# Substitutions in a minibinder against a Reyranella STAS/SEC14 domain-containing protein

The target was a STAS/SEC14 domain-containing protein from Reyranella.

Target sequence: MLYWIIDSRKRLVTHTAEGELTRGDLTAYFDAVTAADAWSWRKLFDARKARPTMTAEDLMAIGVRIRAQHARGVAGPIAIVLPEVESDTFTRLLGFIAVADRPMRVFKTLDPARQWIETT

Starting binder sequence: MKEEELKELLELFKIYAKAFKEYYREELKKSKDKKRILKEYLRILKKEKRLHISFLKEVVKNNSKKIKKYYLNKVKRMFDKEIKEVENVLKKFN

Structure prediction before any mutation:
């Protein structure tokens, strides 16, 4: 499940994944961000409670959508909060997919991530 | 990085490249301005080549010169092949 808040006052998009995170969940999220014209806004992604169930193909299709959208506009910075037990390889691959010529940082907990993204 | 992991990464890059091709194939079907979509795809392919090479250089920085050269060249050729194909198609619109 994925839910989000598009905060026009802060120009900040927060999104949280809990349990199974599907390609369909992310597609709906990207459609909402597109409809709100918020691709350039700061983003905080909390994935601490997400289960990694997407295939490599699904993950790469998500990456393609992100890169194509950033080719059509300016990408905002992103802070990503991940579970404590993430492998170094997974973190590097996630960073490669998410960066797309934008500032990106990965955090273990929410408070430092929020502090960083709100002061960017 | 272990060579087993490098082989796996290369396969992921191939999957990613295939996903780009499929996305832009669908965009071409939907668009009345096919030349614009192909120009966008070409622009993305060139950018993705830079991003993939930059990422891979960091990943292999501590590998042997032979390993670095092999994987960097393989990724470069993968992108250059598709770039050339798109450039050739674009020539037909001129």
């Amino acid at each position: 499940m994925l839910y989000w808040i598009i905060d026009s006052r802060k120009r900040l998009v927060t999104h949280t994944a809990e349990g199974e995170l599907t390609r369909g969940d992310l597609t709906a999220y990207f459609d909402a961000v597109t409809a709100a014209d918020a691709w350039s806004w700061r983003k905080l992604f909390d994935a601490r409670k997400a289960r990694p169930t997407m295939t490599a193909e699904d993950l790469m299709a998500i990456g393609v959508r992100i890169r194509a959208q950033h080719a059509r506009g300016v990408a905002g910075p992103i802070a990503i909060v991940l579970p404590e037990v993430e492998s170094d390889t997974f973190t590097r691959l996630l960073g490669f997919i998410a960066v797309a010529d934008r500032p990106m940082r990965v955090f273990k907990t929410l408070d430092p991530a929020r502090q960083w993204i709100e002061t960017t | 990085m272990k060579e087993e992991e490098l082989k796996e990464l290369l396969e992921l890059f191939k999957i990613y490249a295939k996903a780009f091709k499929e996305y832009y194939r669908e965009e071409l079907k939907k668009s009345k301005d096919k030349k614009r979509i192909l120009k966008e795809y070409l622009r993305i392919l060139k950018k993705e080549k830079r991003l993939h090479i930059s990422f891979l250089k960091e990943v292999v920085k501590n590998n042997s010169k032979k390993i670095k050269k092999y994987y960097l060249n393989k990724v470069k050729r993968m992108f250059d092949k598709e770039i050339k194909e798109v450039e050739n198609v674009l020539k037909k619109f001129n």

All structures and outcomes described here came from comparing computed predictions, and none was measured.

## Trial 1: Y16R/E27F/V59Y

In the starting binder, Tyr16 lay against the target's Met60, Gly63 and Val64 and hydrogen-bonded to Arg67. Binder Glu27 formed a salt bridge with target Arg72, and Val59 grazed target Arg92. Replacing all three sharply reduced predicted binding. The variant could not be placed reliably on the target, so no new contacts could be read. Putting an arginine beside target Arg67 and removing a partner of Arg72 were both plausible costs.

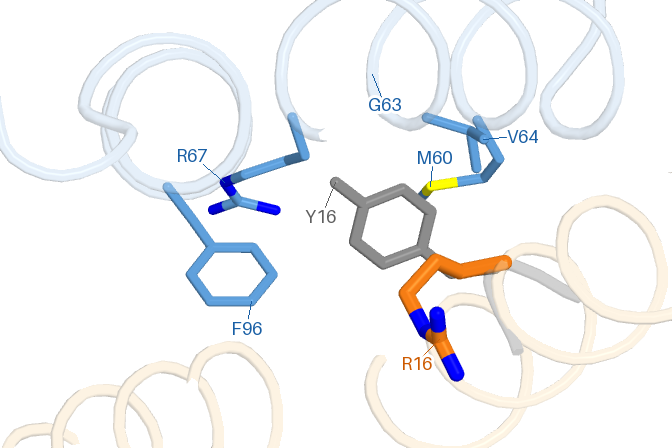
Y16R overlaid on the earlier pose, with the old side chain in gray, the new one in orange, and target Met60, Gly63, Val64, Arg67 and Phe96 in blue. Here and below, any dashes link polar atoms that lie close in one sampled model; the discussion ignores those that don't recur across predictions.

## Trial 2: A19L/H52V/F55Q

Binder Ala19 only just reached the target's Met60, Ala61 and Val64. On the second helix, His52 and Phe55 both rested on target Phe96, and Phe55 also met Arg92. Predicted binding was essentially unchanged. Leu19 settled against Met60 and Ala61, while Val52 nearly let go of Phe96 and Gln55 kept Phe96 but lost Arg92. Gains on one helix may have offset losses on the other, and the substitutions were not kept.

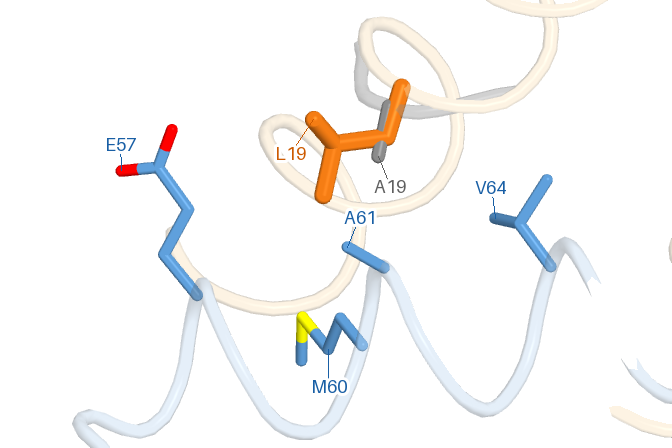
A19L beside target Glu57, Met60, Ala61 and Val64.

## Trial 3: Y23F

The ring of binder Tyr23 covered the target's Val64 and Ala68, and its hydroxyl hydrogen-bonded to Arg72. Removing the hydroxyl left computed binding about level. Phe23 preserved both nonpolar contacts, which suggested that the hydrogen bond contributed little. The design retained tyrosine.

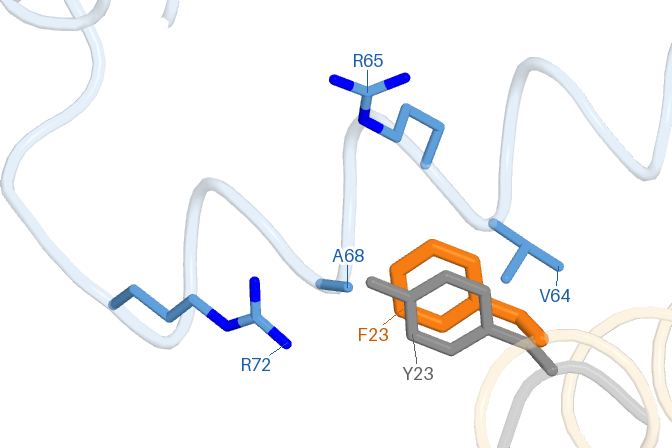
Y23F with target Val64, Arg65, Ala68 and Arg72.

## Trial 4: E5Q/Y23M/K47H

This trial replaced the same ring over target Val64 and Ala68, along with binder Lys47, which paired with target Asp101, and Glu5, which had no stable partner on the target. Computed binding went down steeply, and no dependable complex emerged. A flexible methionine may have been a poor stand-in for the ring, and a mostly neutral histidine would weaken the ion pair, but these effects could not be separated.

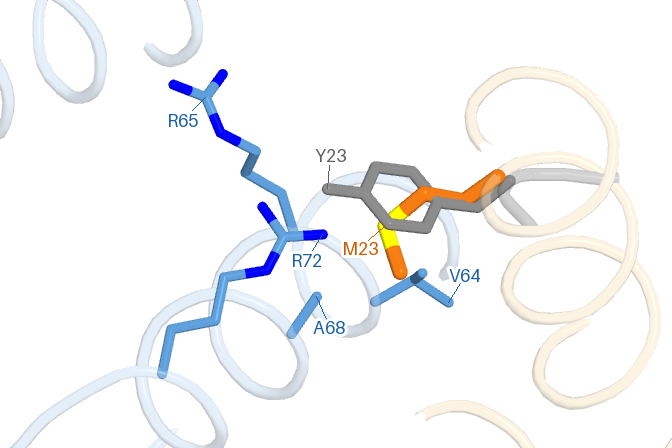
Y23M superimposed on the earlier pose, near target Val64, Arg65, Ala68 and Arg72.

## Trial 5: Y16W

Binder Tyr16, seated on the target's Met60, Gly63 and Val64 with a hydrogen bond to Arg67, was enlarged to tryptophan. The substitution was predicted to diminish binding. Trp16 touched Met60, Gly63 and Arg67 and reached target Ile97, but lost Val64 and the hydrogen bond. A glycine leaves a shallow hollow on a helix, and the one at Gly63 probably accommodated a single ring better than a fused pair.

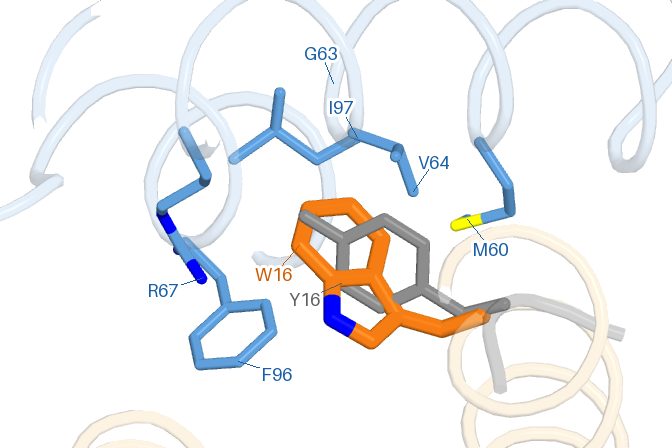
Y16W among target Met60, Gly63, Val64, Arg67, Phe96 and Ile97.

## Trial 6: Y16G/L51D/F55D

Here the binder gave up the Tyr16 ring over target Gly63, the Phe55 ring against target Arg92 and Phe96, and Leu51, which brushed target Arg67, Phe96 and Asp101. Predicted binding was greatly reduced, leaving the binder's position uncertain. Stripping out so much nonpolar surface while bringing two carboxylates toward Phe96 was the likely cause.

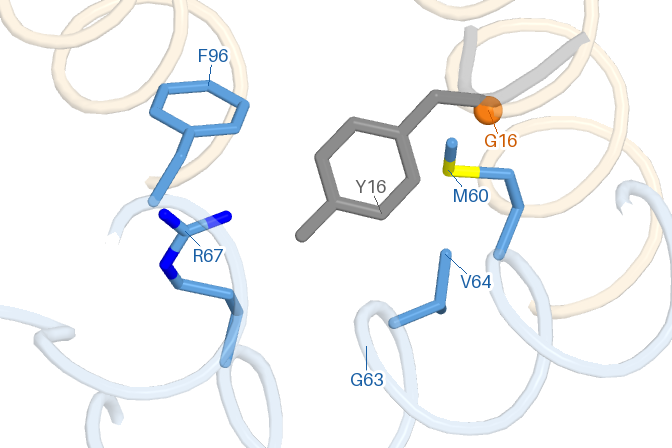
Y16G overlaid on the earlier pose, with target Met60, Gly63, Val64, Arg67 and Phe96.

## Trial 7: Y16L/Y23M/E40W

The binder's Tyr16 and Tyr23 both contacted target Val64, while Glu40 lay along target Arg72 and formed a salt bridge with it. With all three exchanged, computed binding fell far below that of the starting design. There was no trustworthy arrangement to inspect, though losing two flat rings and a charge pair at once could account for the drop.

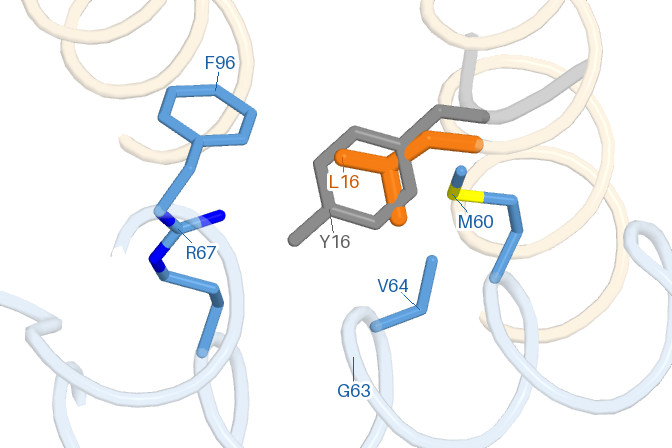
Y16L placed on the earlier pose, beside target Met60, Gly63, Val64, Arg67 and Phe96.

## Trial 8: Y16I

Only binder Tyr16 changed, trading the ring that spanned the target helix from Met60 to Arg67 for a branched aliphatic side chain. This alone strongly reduced predicted binding, and the binder found no well-defined seat. Hydrophobicity was apparently not enough here. Isoleucine branches close to the backbone and probably lacked the reach and flat face to lie over target Gly63.

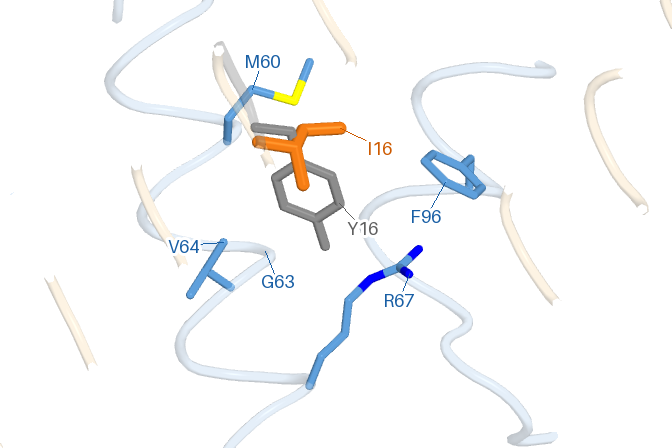
Y16I with target Met60, Gly63, Val64, Arg67 and Phe96.

## Trial 9: Y16H/Y23L/E40K

The two binder tyrosines flanking target Val64 were replaced again, and Glu40, a partner of target Arg72, had its charge reversed. The combination was predicted to diminish binding severely. With the complex poorly defined, the reasons were conjectural: histidine is smaller and more polar than tyrosine, leucine has no ring, and Lys40 would face a like charge.

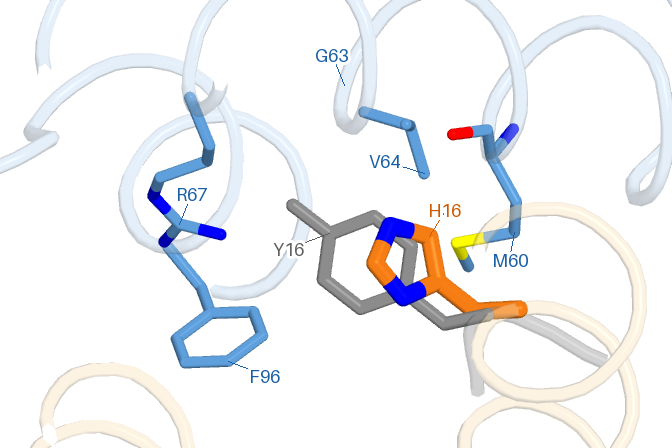
Y16H superimposed on the earlier pose, among target Met60, Gly63, Val64, Arg67 and Phe96.

## Trial 10: E5S/E27K/E40A

Binder Glu27 and Glu40 both formed salt bridges with target Arg72, whereas Glu5 made no lasting contact. Computed binding went down heavily, with no reliable placement, even though every aromatic residue remained. The simplest reading was that Arg72 needed acidic neighbours and had been given a lysine instead, although no single substitution could be blamed.

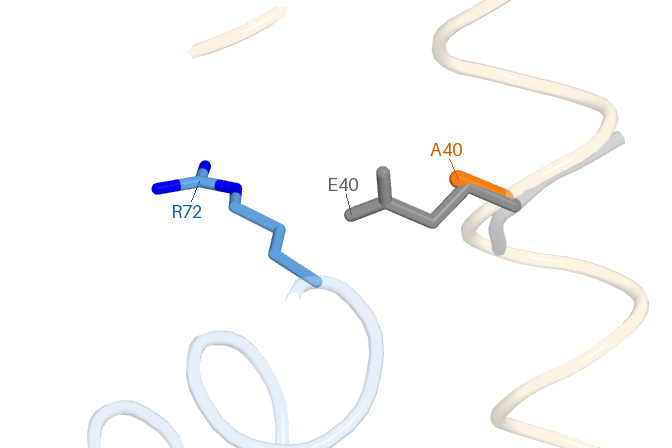
E40A opposite target Arg72.

## Trial 11: L12M/Y23H/L51M

In the binder, Leu12 leaned on target Met60, Tyr23 engaged target Val64, Ala68 and Arg72, and Leu51 sat at the fringe of the interface. Predicted binding was reduced. Met12 left Met60 for target Ala56 and Leu93, His23 held Val64 and Ala68 without the hydrogen bond, and Met51 met target Arg67. That hydrogen bond had been dispensable in Y23F, so the lost Met60 contact or the more polar ring seemed likelier causes.

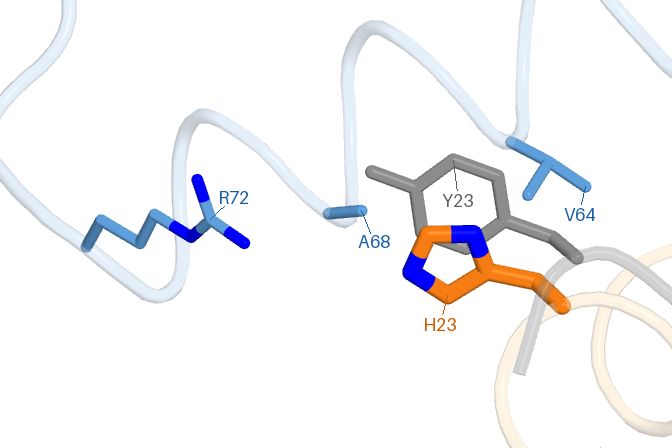
Y23H next to target Val64, Ala68 and Arg72.

## Trial 12: F20I/Y23Q/E48Q

Binder Phe20 contacted the target's Val64 and Arg67, Tyr23 shared Val64, and Glu48 held Arg67 in a salt bridge. Changing them together brought a large reduction in predicted binding and no credible bound structure. The set probably uncovered Val64 while depriving Arg67 of its counter-charge.

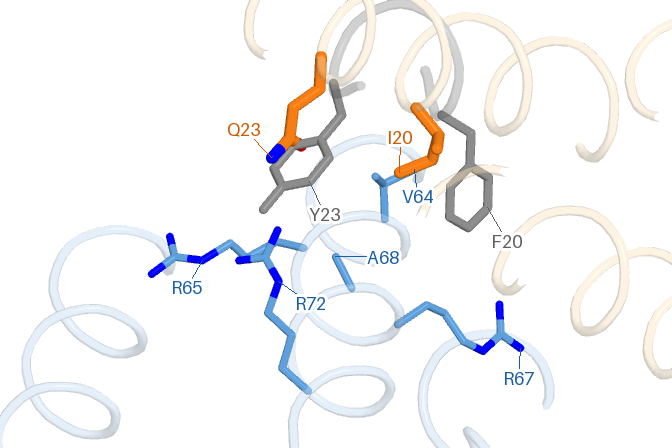
Y23Q and F20I overlaid on the earlier pose, with target Val64, Arg65, Arg67, Ala68 and Arg72.

## Trial 13: E82Q

Glu82, on the binder's third helix, had no persistent contact with the target. Neutralizing it left predicted binding effectively unchanged. Gln82 also stayed clear of the interface, which probably explained the indifference. Contacts appeared elsewhere, from binder Leu12 to target Leu93 and from binder Leu51 to target Phe96, without evident benefit. The starting sequence remained the best design so far.

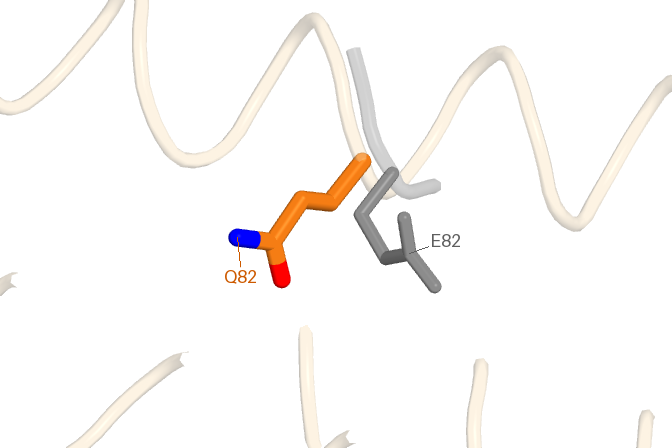
E82Q, with no target residue near enough to be drawn.

## Trial 14: Y16F

This substitution removed the hydroxyl by which binder Tyr16 bonded to target Arg67, leaving the ring that covered Met60, Gly63 and Val64. Predicted binding improved. Phe16 kept those three contacts and also packed against target Arg67 and Phe96, while binder Ile15 gained target Ala56. The site seemed to prefer a six-membered ring, and in such nonpolar surroundings the hydroxyl may have cost more to bury than its hydrogen bond repaid. Y16F was carried forward in the new best design so far.

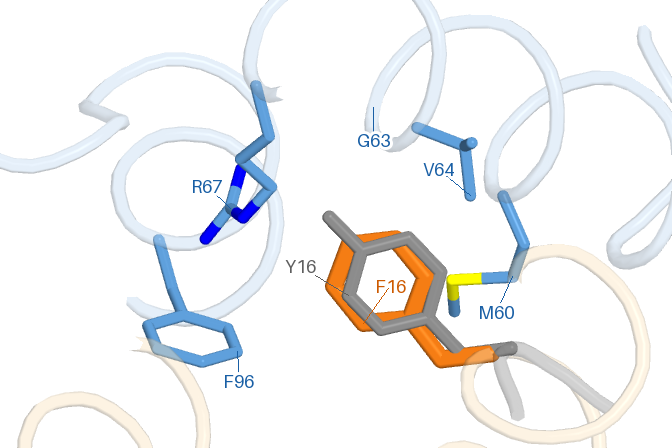
Y16F among target Met60, Gly63, Val64, Arg67 and Phe96.

## Trial 15: L12V

Binder Leu12, one helical turn from Phe16 and resting on target Met60, was shortened to valine. Computed binding went down relative to the Y16F design. Val12 still touched Met60 and also met target Leu93, so the contacts did not explain the loss. Valine's weaker preference for helices may have played a part.

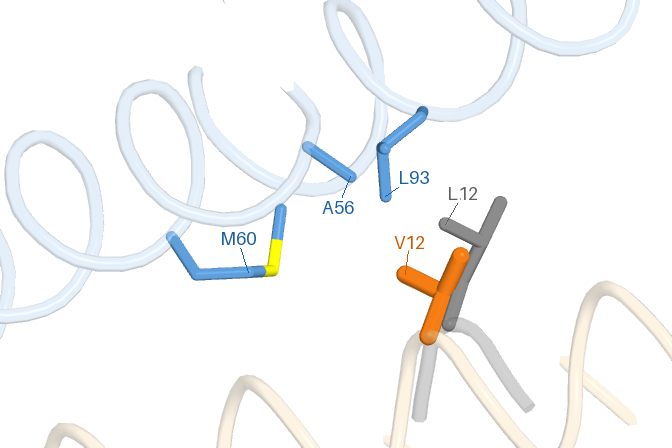
L12V near target Ala56, Met60 and Leu93.

## Trial 16: F20L

Leucine took the place of binder Phe20, whose ring lay against the target's Val64 and Arg67. There was no appreciable change in predicted binding. Leu20 kept only Val64, and binder Phe16 lost its contacts with target Gly63 and Phe96. Nonpolar cover for Val64 appeared to be sufficient at position 20, with or without a ring. The best design so far stayed as it was.

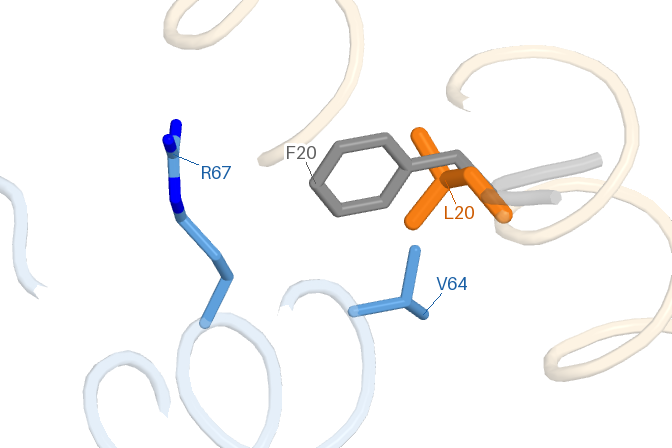
F20L beside target Val64 and Arg67.

## Trial 17: F20E

The same binder ring on target Val64 and Arg67 was next replaced by glutamate. This was predicted to diminish binding greatly. Glu20 touched Val64 but formed no salt bridge with Arg67, and binder Glu48 lost its packing against that arginine. Since leucine had been tolerated, the likely problem was a charge buried against a nonpolar patch.

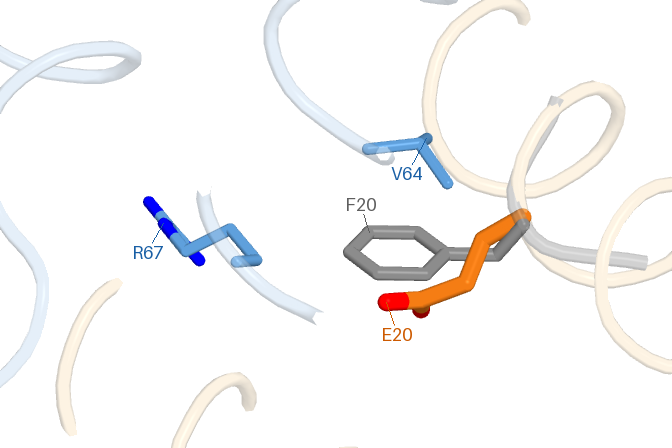
F20E beside target Val64 and Arg67.

## Trial 18: M1N/F16L/Y23R

Binder Met1 skimmed target Thr89, Phe16 occupied the site between target Met60, Val64 and Phe96, and Tyr23 reached across target Ala68 to Arg72. Computed binding dropped a long way, and the docking became indeterminate. The result agreed with the apparent need for a ring at binder position 16, but repulsion between the new Arg23 and target Arg72 could also have contributed.

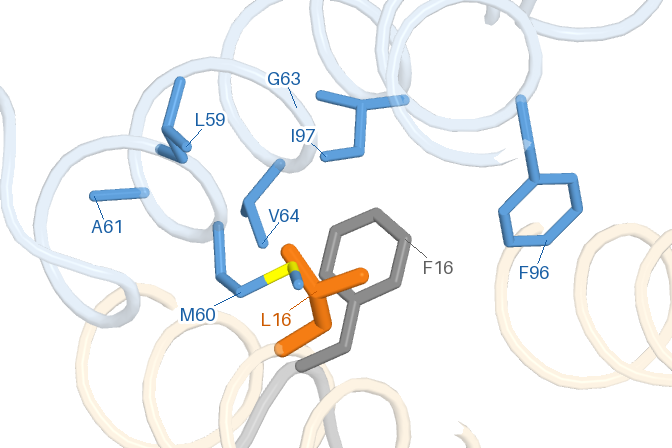
F16L placed on the earlier pose, with target Leu59, Met60, Ala61, Gly63, Val64, Phe96 and Ile97.

## Trial 19: F20L/V59E/K65E

Binder Phe20, on target Val64 and Arg67, again became leucine. Val59 on the binder's second helix and Lys65 on its third, neither in steady contact with the target, both became glutamate. Predicted binding improved greatly, and all three substitutions were kept.

Glu59 lay against target Arg92 and formed a salt bridge with it, Leu20 held Val64, and Glu65 made no stable contact. Along the first helix, binder Leu9, Leu12 and Phe13 gained the target's Thr89, Phe90 and Leu93, respectively. Phe13 lost target Phe96, and binder Phe16 lost Gly63 and Phe96.

Because F20L alone had been neutral, the gain probably depended on one or both glutamates. The new salt bridge was the most visible explanation, perhaps helping to seat the binder against the target helix bearing Arg92. Glu65 could also have helped at longer range, by making the binder less positive opposite an arginine-rich surface. Neither was tested alone.

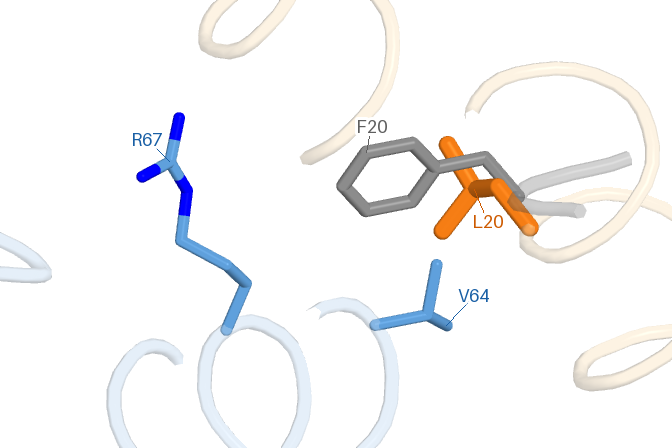
F20L with target Val64 and Arg67.

## The resulting design: Y16F/F20L/V59E/K65E

The best design overall came from trial 19, and its predicted binding was greatly improved over the start, with a confidently modelled interface.

Its sequence: MKEEELKELLELFKIFAKALKEYYREELKKSKDKKRILKEYLRILKKEKRLHISFLKEEVKNNSEKIKKYYLNKVKRMFDKEIKEVENVLKKFN

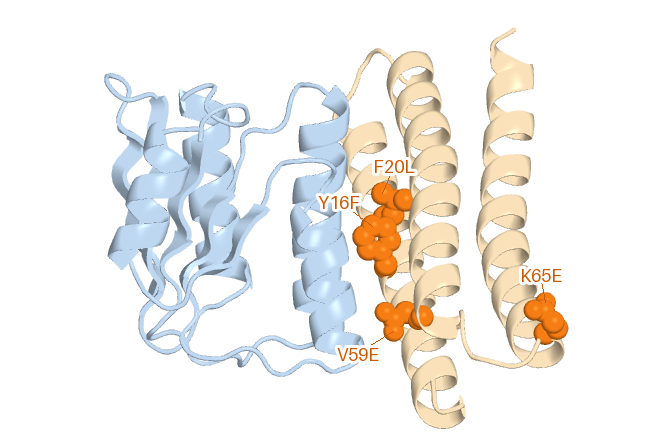
The whole complex, with the target in pale blue, the binder in pale orange and the Y16F/F20L/V59E/K65E side chains as orange spheres.

## What this target wants from a binder

The predictions favored a nonpolar stripe on the binder's first helix, covering the target's Met60, Val64 and Ala68 and extending to Phe90 and Leu93. Binder position 16 was particularly selective: phenylalanine did best, followed by tyrosine, then tryptophan, with isoleucine far behind. Position 12 preferred leucine to valine, position 20 accepted leucine or phenylalanine, and position 23 accepted tyrosine or phenylalanine. On the second helix, Leu51 and Phe55 covered target Phe96, though neither was tested singly.

Around this core, the predictions favored complementary charges. Binder Glu27 and Glu40 paired with target Arg72, Glu48 with target Arg67, Glu59 with target Arg92, and Lys47 with target Asp101. Evidence for these pairs came only from combined substitutions, so their individual worth remained uncertain. The changes to avoid, as modelled, were removing or enlarging the ring at position 16, burying an acid at position 20, and stripping away or reversing the negative charges that faced the target's arginines.